# Reading an antibody interface with an HPr family protein

Our target is an HPr family phosphocarrier protein from Eubacteriales: MVTRRIRLETINDVKSFNTKAIHCPYELDLVSGRYKIDGKSIMGIFSLDLSQPIELHLYCEENDPVVKEFDEFAV

Our starting antibody Fv, with each chain numbered sequentially: VH: EVKLLESGPGLVAPSESLSITCTISGFSQTNPIVSWIRQPPGKGLEWLGVILRNNETSFNSLFKSRLSITRDNSKSQVFLEMDSLQTDDTAMYYCAKTVGEEALQYWGQGTSVTVSS VL: EIVMTQSPKFMSTSIGDRVNITCKATQNVRKYLTWYQQKPGQSPQALIFLATNRNTGVPARFTGSGSGTDFTLTINNVKSEDLADYFCLQYFGLSQTFGSGTKLEIK

The structures and binding effects we will discuss are model predictions, and experiments might show something different.

## 1. Heavy-chain Glu101→Tyr, light-chain Gln96→Val

We begin with the starting design as the reference, our best so far. Heavy-chain Glu101, in CDR-H3, sits near the similarly charged target Asp38, while light-chain Gln96 grazes target Met43. For this variant, predicted affinity falls far below the reference. No reliable pose emerges, so we cannot trace new contacts or say which replacement is responsible.

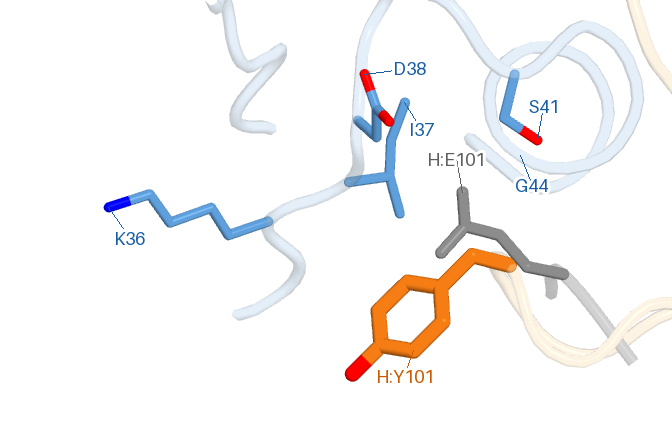
Heavy-chain Glu101→Tyr near target Asp38, Ser41 and Gly44, with the old side chain gray, the new one orange and target residues blue. In every panel, a dashed line is a polar contact in that particular model; the description keeps to bonds found in a majority of the models.

## 2. Heavy-chain Thr98→Ile

Thr98, also in CDR-H3, has no lasting contact with the target. This variant seems, in the model, to bind about as strongly as the reference. Isoleucine reaches target Met43, as does light-chain Leu94, but the added hydrophobic contact apparently buys little. We keep threonine.

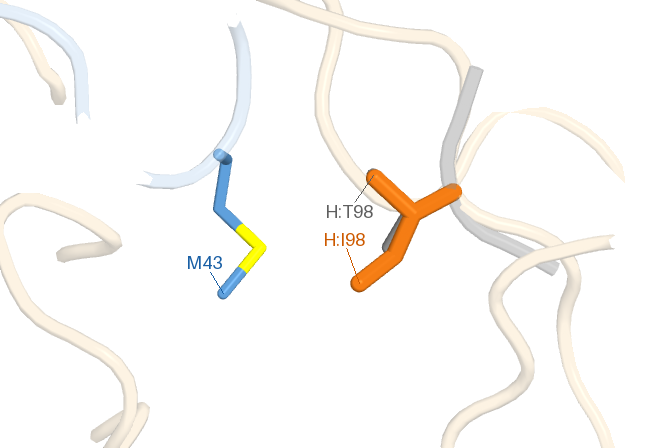
Heavy-chain Thr98→Ile beside target Met43.

## 3. Heavy-chain Glu56→Lys

In CDR-H2, Glu56 rests against target Ile11 and hydrogen-bonds to its backbone. With lysine here, predicted binding weakens sharply, and the complex has no dependable pose. A carboxylate can accept a hydrogen bond from a backbone amide and lysine cannot, which may explain the loss.

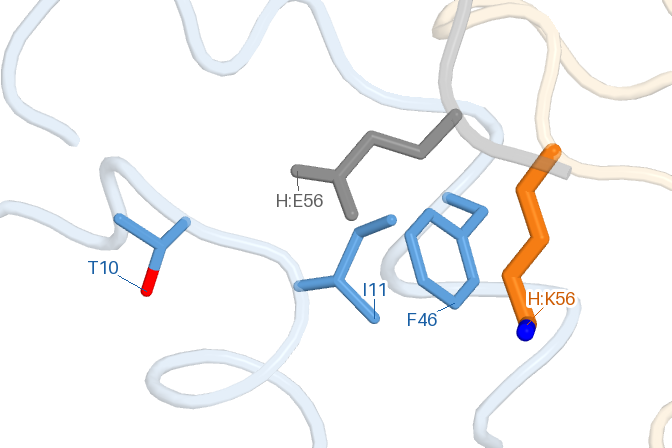
Heavy-chain Glu56→Lys with target Thr10, Ile11 and Phe46.

## 4. Light-chain Arg30→Asn

Arg30, in CDR-L1, lies against target Lys40, although both are positive. If it becomes asparagine, binding is expected to be poorer. The shorter side chain makes no consistent contact, so arginine's reach may be worth more than its repulsion costs.

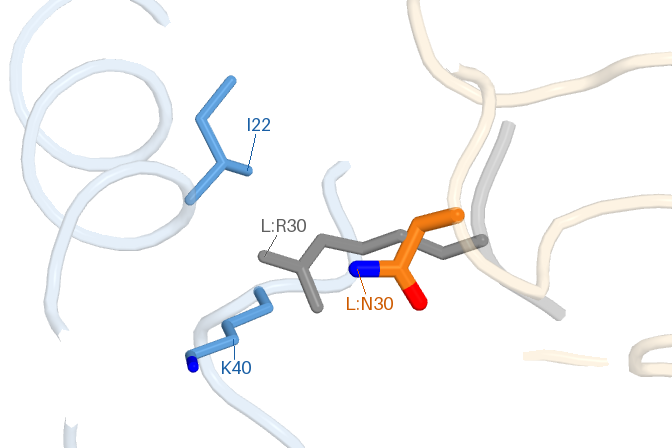
Light-chain Arg30→Asn near target Ile22 and Lys40.

## 5. Heavy-chain Asn54→His and Glu56→Ser

Back in CDR-H2, Asn54 brushes target Glu9, Ile11 and Phe46, and Glu56 holds the Ile11 backbone. We flag this pair as probably looser than the reference in the model. Both new residues touch Ile11, but that backbone hydrogen bond is gone, as is the one from heavy-chain Arg53 to target Ser47. Packing may be a poor substitute for these bonds.

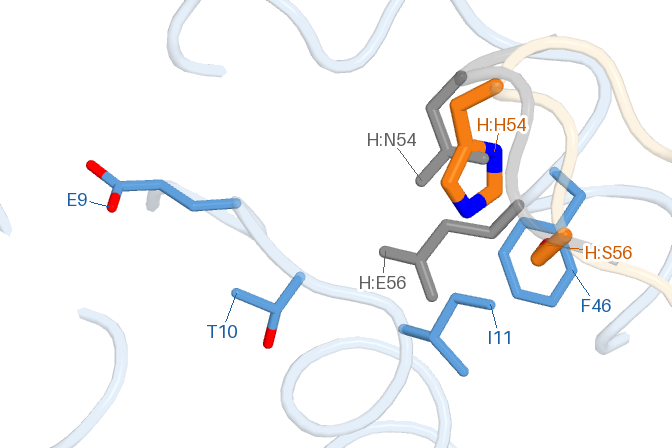
Heavy-chain Asn54→His and Glu56→Ser with target Glu9, Thr10, Ile11 and Phe46.

## 6. Heavy-chain Arg53→Phe, light-chain Phe92→Ser

Heavy-chain Arg53, in CDR-H2, lies along target Phe46, Ser47 and Asp49 and hydrogen-bonds to the backbone of Ser47 and Leu48. Light-chain Phe92, in CDR-L3, covers target Ile22. This variant's computed affinity drops far below the reference. The new phenylalanine meets target Leu50 but cannot donate hydrogen bonds, and the serine only skims Ile42. Either loss could matter.

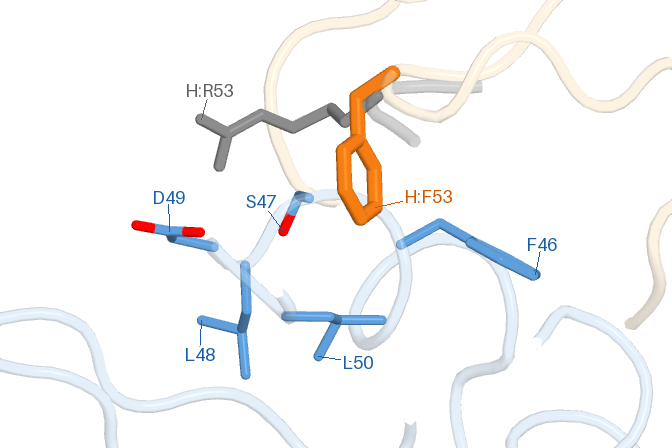
Heavy-chain Arg53→Phe beside the target stretch from Phe46 to Leu50.

## 7. Heavy-chain Gln105→Ala, light-chain Gly93→Asp

Heavy-chain Gln105 makes no regular target contact, and light-chain Gly93, in CDR-L3, just reaches target Ile42 and Met43. It seems from the prediction that this variant binds more strongly, and it becomes the reference.

Neither new residue does much directly: alanine stays clear, and aspartate grazes Ile42. But look along the heavy chain. Ile33 now meets target Met43, Leu52 meets Ile11, and Asn54 hydrogen-bonds to the Glu9 backbone, while light-chain Leu94 leaves Ile42. The loops may be seated better, though we cannot credit either replacement alone.

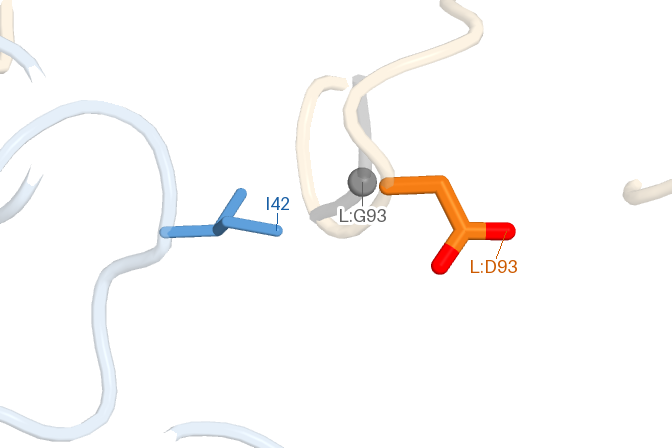
Light-chain Gly93→Asp near target Ile42.

## 8. Heavy-chain Arg53→Lys and Gly100→Asn

Arg53 bonds to the backbone of target Ser47 and Leu48, while Gly100, in CDR-H3, skims Met43, Gly44 and Ser47. With these replacements, modelled binding weakens. Lysine keeps only the Ser47 bond, asparagine adds no firm contact, and heavy-chain Glu101 loses a hydrogen bond it makes to target Ser41 in the reference. Arginine's broad guanidinium group may span this backbone better than a single amine.

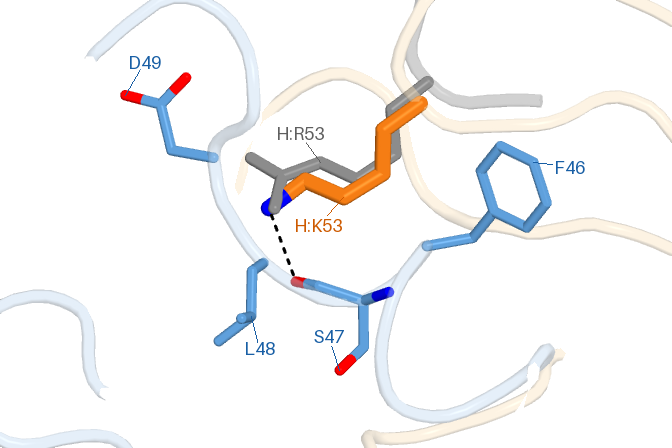
Heavy-chain Arg53→Lys with target Phe46, Ser47, Leu48 and Asp49.

## 9. Heavy-chain Arg53→Phe, light-chain Tyr32→Asn

Here the backbone-binding Arg53 changes alongside light-chain Tyr32, a CDR-L1 residue that lies against target Lys40 and Ser41 and hydrogen-bonds to Asp38 and the Ser41 backbone. If both are replaced, binding is predicted to be much poorer. The pose shifts, with phenylalanine against target Phe46 and Leu50 and asparagine retaining only the Asp38 bond. Losing arginine's backbone grip is again a plausible contributor.

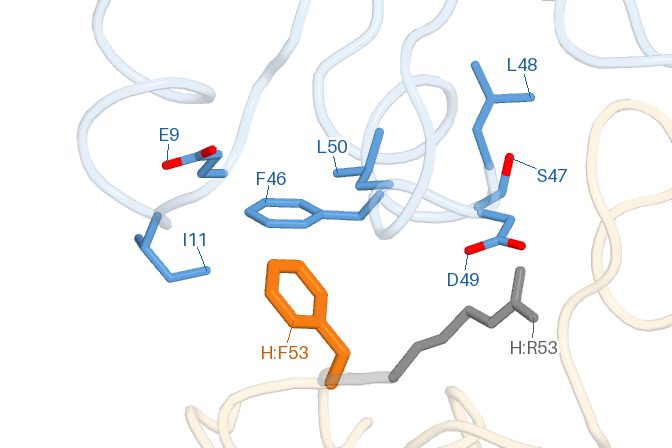
Heavy-chain Arg53→Phe among target Ile11, Phe46, Ser47, Leu48 and Leu50.

## 10. Heavy-chain Asn54→Leu, light-chain Tyr32→Ser

Heavy-chain Asn54 bonds to the target Glu9 backbone, and light-chain Tyr32 engages Asp38, Lys40 and Ser41. The prediction flags this pair as probably indistinguishable from the reference, which we retain. Serine hardly reaches Ser41, but leucine nestles among target Thr10, Ile11, Phe46 and Leu50, and heavy-chain Glu56 gains a salt bridge to target Lys15. Gains may be offsetting losses.

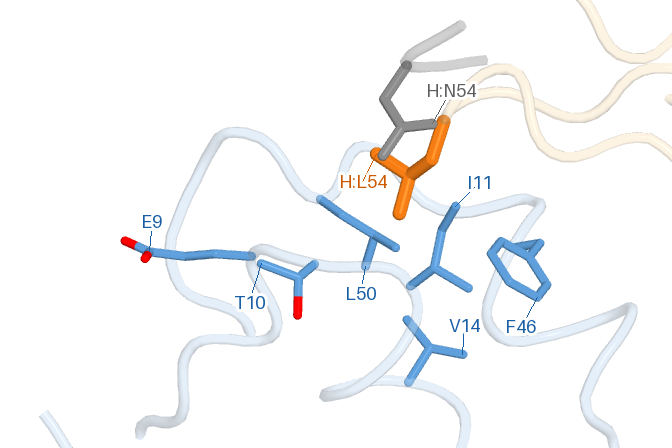
Heavy-chain Asn54→Leu with target Glu9, Thr10, Ile11, Phe46 and Leu50.

## 11. Heavy-chain Glu101→Tyr, light-chain Leu94→Trp

Heavy-chain Glu101 touches and hydrogen-bonds to target Ser41. Light-chain Leu94, in CDR-L3, sits on Ile11 and Phe46. This variant shows a large decrease in predicted affinity. Tryptophan additionally reaches target Lys15 and Ile42, but tyrosine gives up Ser41, the pose moves, and heavy-chain Ile33 and Leu52 lose hydrophobic contacts. Either bulky ring could be disturbing the fit.

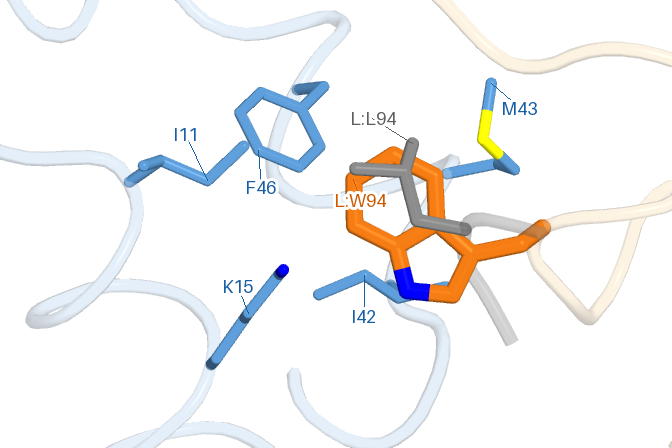
Light-chain Leu94→Trp with target Ile11, Lys15, Ile42 and Phe46.

## 12. Light-chain Asp93→Pro

Asp93 only brushes target Ile42. The proline variant seems, by prediction, to bind less strongly than the reference. Its own contact is just as faint, but heavy-chain Arg53 loses its bond to target Leu48, and heavy-chain Glu101 its bond to Ser41. Proline's constrained backbone may reshape CDR-L3, with effects across the interface.

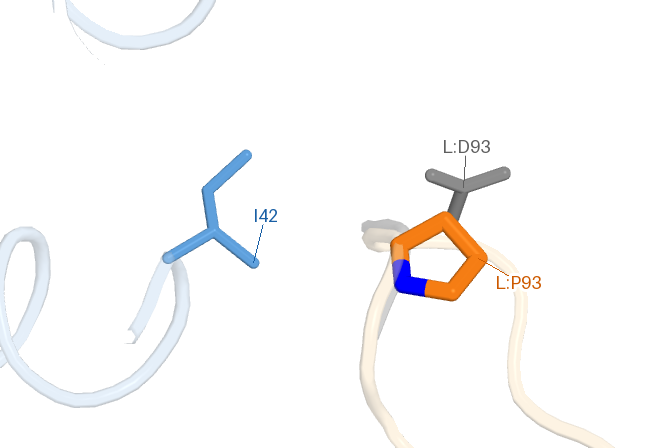
Light-chain Asp93→Pro near target Ile42.

## 13. Heavy-chain Arg53→Tyr, light-chain Gln96→Glu

Heavy-chain Arg53 holds the backbone of target Ser47 and Leu48, while light-chain Gln96 is at the edge of Met43. With this pair, computed binding weakens greatly. Glutamate still grazes Met43, and tyrosine, like phenylalanine, settles on target Leu50 without the backbone bonds. The recurring pattern suggests that rings suit position 53 poorly, although each came with a second replacement.

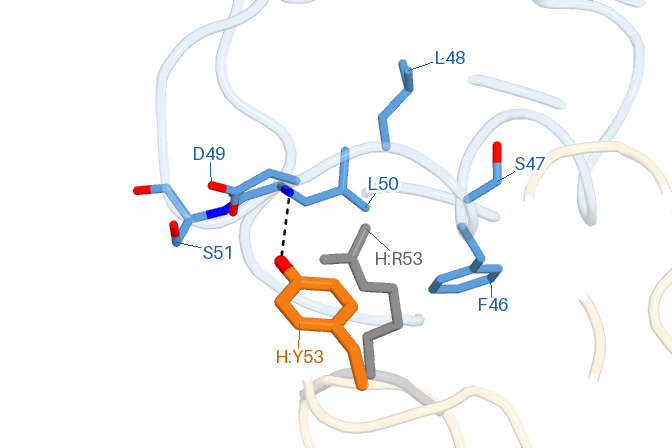
Heavy-chain Arg53→Tyr alongside target residues Phe46 to Ser51.

## 14. Heavy-chain Thr57→Arg

Thr57, in CDR-H2, makes glancing contact with target Ile11. If arginine takes its place, the model expects poorer binding. Arginine adds no contact, while its neighbors Leu52, Asn54 and Glu56 lose contacts with target Ile11, Glu9 and Thr10, respectively. Perhaps the branched threonine helps hold this loop in shape.

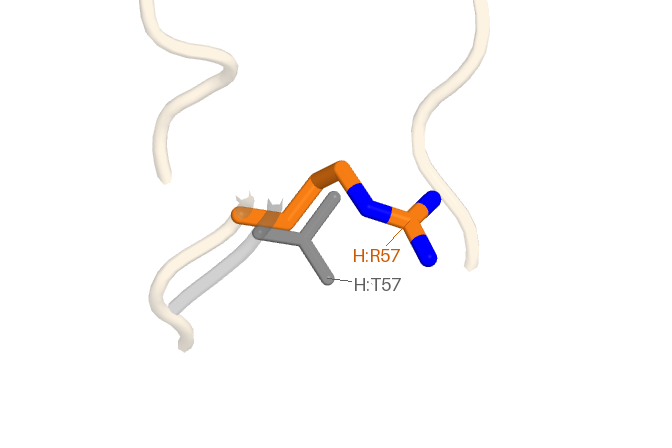
Heavy-chain Thr57→Arg, with no target residue close enough to be drawn.

## 15. Heavy-chain Ser58→Ala, light-chain Asn55→Phe

Neither heavy-chain Ser58, in CDR-H2, nor light-chain Asn55, in CDR-L2, has a stable target contact. We flag this pair as probably tighter in the model, and carry both forward in the reference. The new residues do not engage the target either, so the contacts leave this gain unexplained.

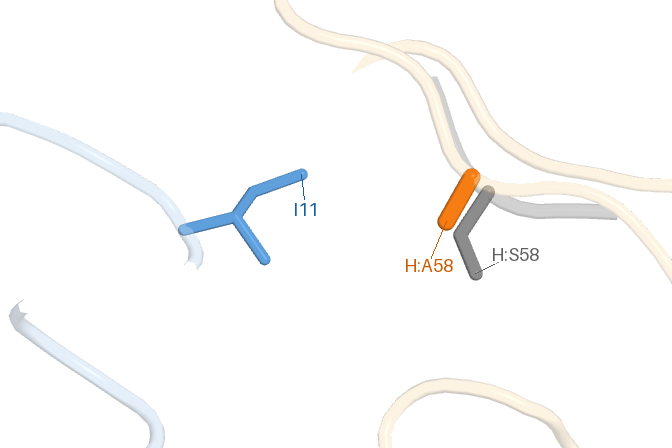
Heavy-chain Ser58→Ala near target Ile11.

## 16. Heavy-chain Glu56→Asp, light-chain Phe92→Gly

Heavy-chain Glu56 lies against target Thr10 and Ile11 and bonds to the Ile11 backbone, while light-chain Phe92 covers Ile22. For this variant, predicted affinity decreases relative to the reference. Aspartate still touches Ile11 but appears too short for the hydrogen bond, and glycine leaves Ile22 uncovered. Both losses may contribute.

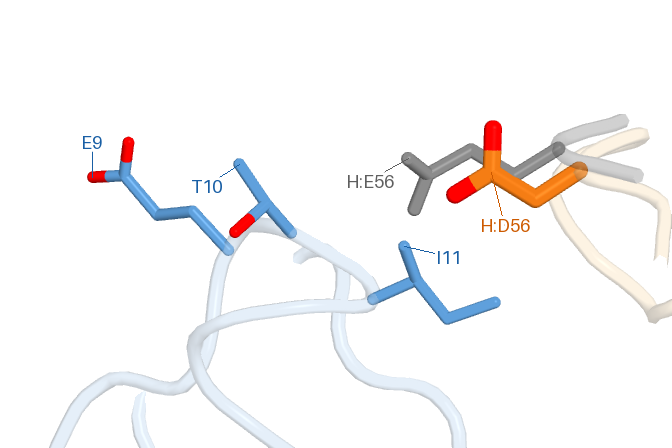
Heavy-chain Glu56→Asp with target Glu9, Thr10 and Ile11.

## 17. Light-chain Tyr91→Ile

Tyr91, in CDR-L3, presses against target Met43. The isoleucine variant seems to bind more strongly in the model, and becomes the reference. It keeps the Met43 contact, although heavy-chain Ile33 loses its own and heavy-chain Arg53 no longer packs against target Ser47. A compact aliphatic group may fit the methionine better, but the contacts alone do not establish why.

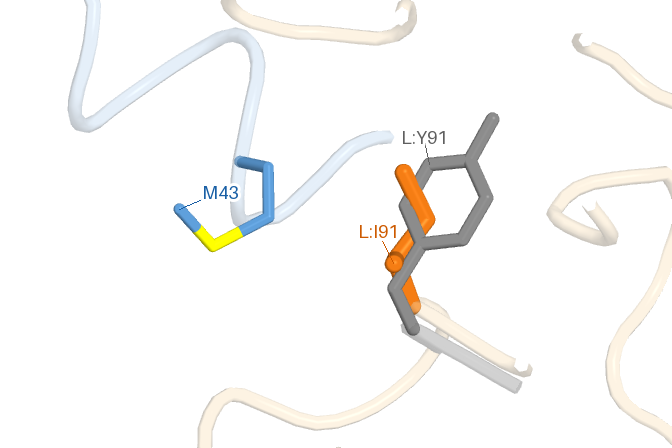
Light-chain Tyr91→Ile against target Met43.

## 18. Heavy-chain Glu101→Val

Glu101 hydrogen-bonds to target Ser41 and sits close to Asp38. With valine, predicted binding weakens sharply. Valine only skims Ser41 and Gly44 and cannot make that bond. Taken with the tyrosine designs, this suggests that glutamate's polar contact outweighs any repulsion from Asp38.

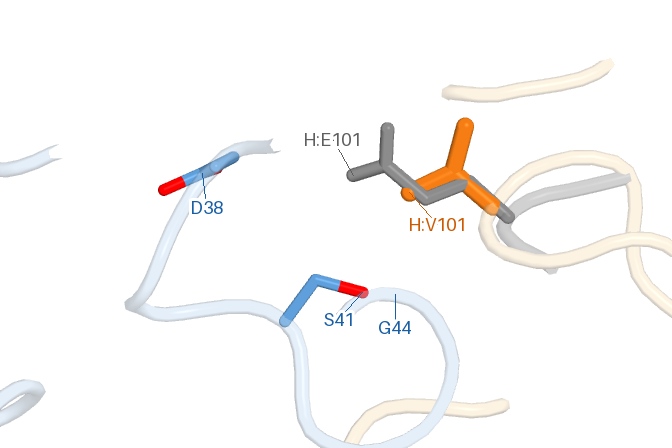
Heavy-chain Glu101→Val with target Asp38, Ser41 and Gly44.

## What this target wants

Our best design overall is design 17, which has a confidently modelled interface and is predicted to bind far better than the start. It carries heavy-chain Ser58→Ala and Gln105→Ala, with light-chain Asn55→Phe, Tyr91→Ile and Gly93→Asp.

Here is its sequence: VH: EVKLLESGPGLVAPSESLSITCTISGFSQTNPIVSWIRQPPGKGLEWLGVILRNNETAFNSLFKSRLSITRDNSKSQVFLEMDSLQTDDTAMYYCAKTVGEEALAYWGQGTSVTVSS VL: EIVMTQSPKFMSTSIGDRVNITCKATQNVRKYLTWYQQKPGQSPQALIFLATNRFTGVPARFTGSGSGTDFTLTINNVKSEDLADYFCLQIFDLSQTFGSGTKLEIK

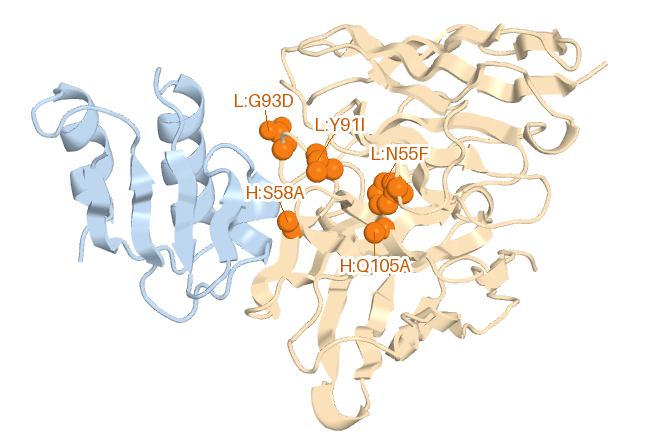
The final complex, with the target pale blue, the binder pale orange and side chains that differ from the start shown as orange spheres.

So what do the predictions favor? First, long polar side chains on the heavy chain: Arg53 for the backbone of target Ser47 and Leu48, Glu56 for the Ile11 backbone, and Glu101 for Ser41. Every design that replaces one of these is predicted to bind worse.

Second, they favor hydrophobic cover. Heavy-chain Ile33 and Leu52 and light-chain Leu94 share the target's Ile11 and Phe46 patch. Light-chain Phe92 covers Ile22, and at light-chain position 91, isoleucine is preferred to tyrosine against Met43.

Around target Asp38, Lys40 and Ser41, light-chain Lys31 supplies an untested salt bridge to Asp38, and Arg30 fares better than asparagine. Light-chain Tyr32 hydrogen-bonds here too, though serine is tolerated when paired with heavy-chain Asn54→Leu.

Finally, the predictions argue against trading the heavy chain's polar anchors for rings or shorter side chains, reversing the charge at heavy-chain position 56, and placing arginine at heavy-chain 57 or proline at light-chain 93. They also caution against removing a residue simply because a like charge sits nearby, without first asking what else it holds.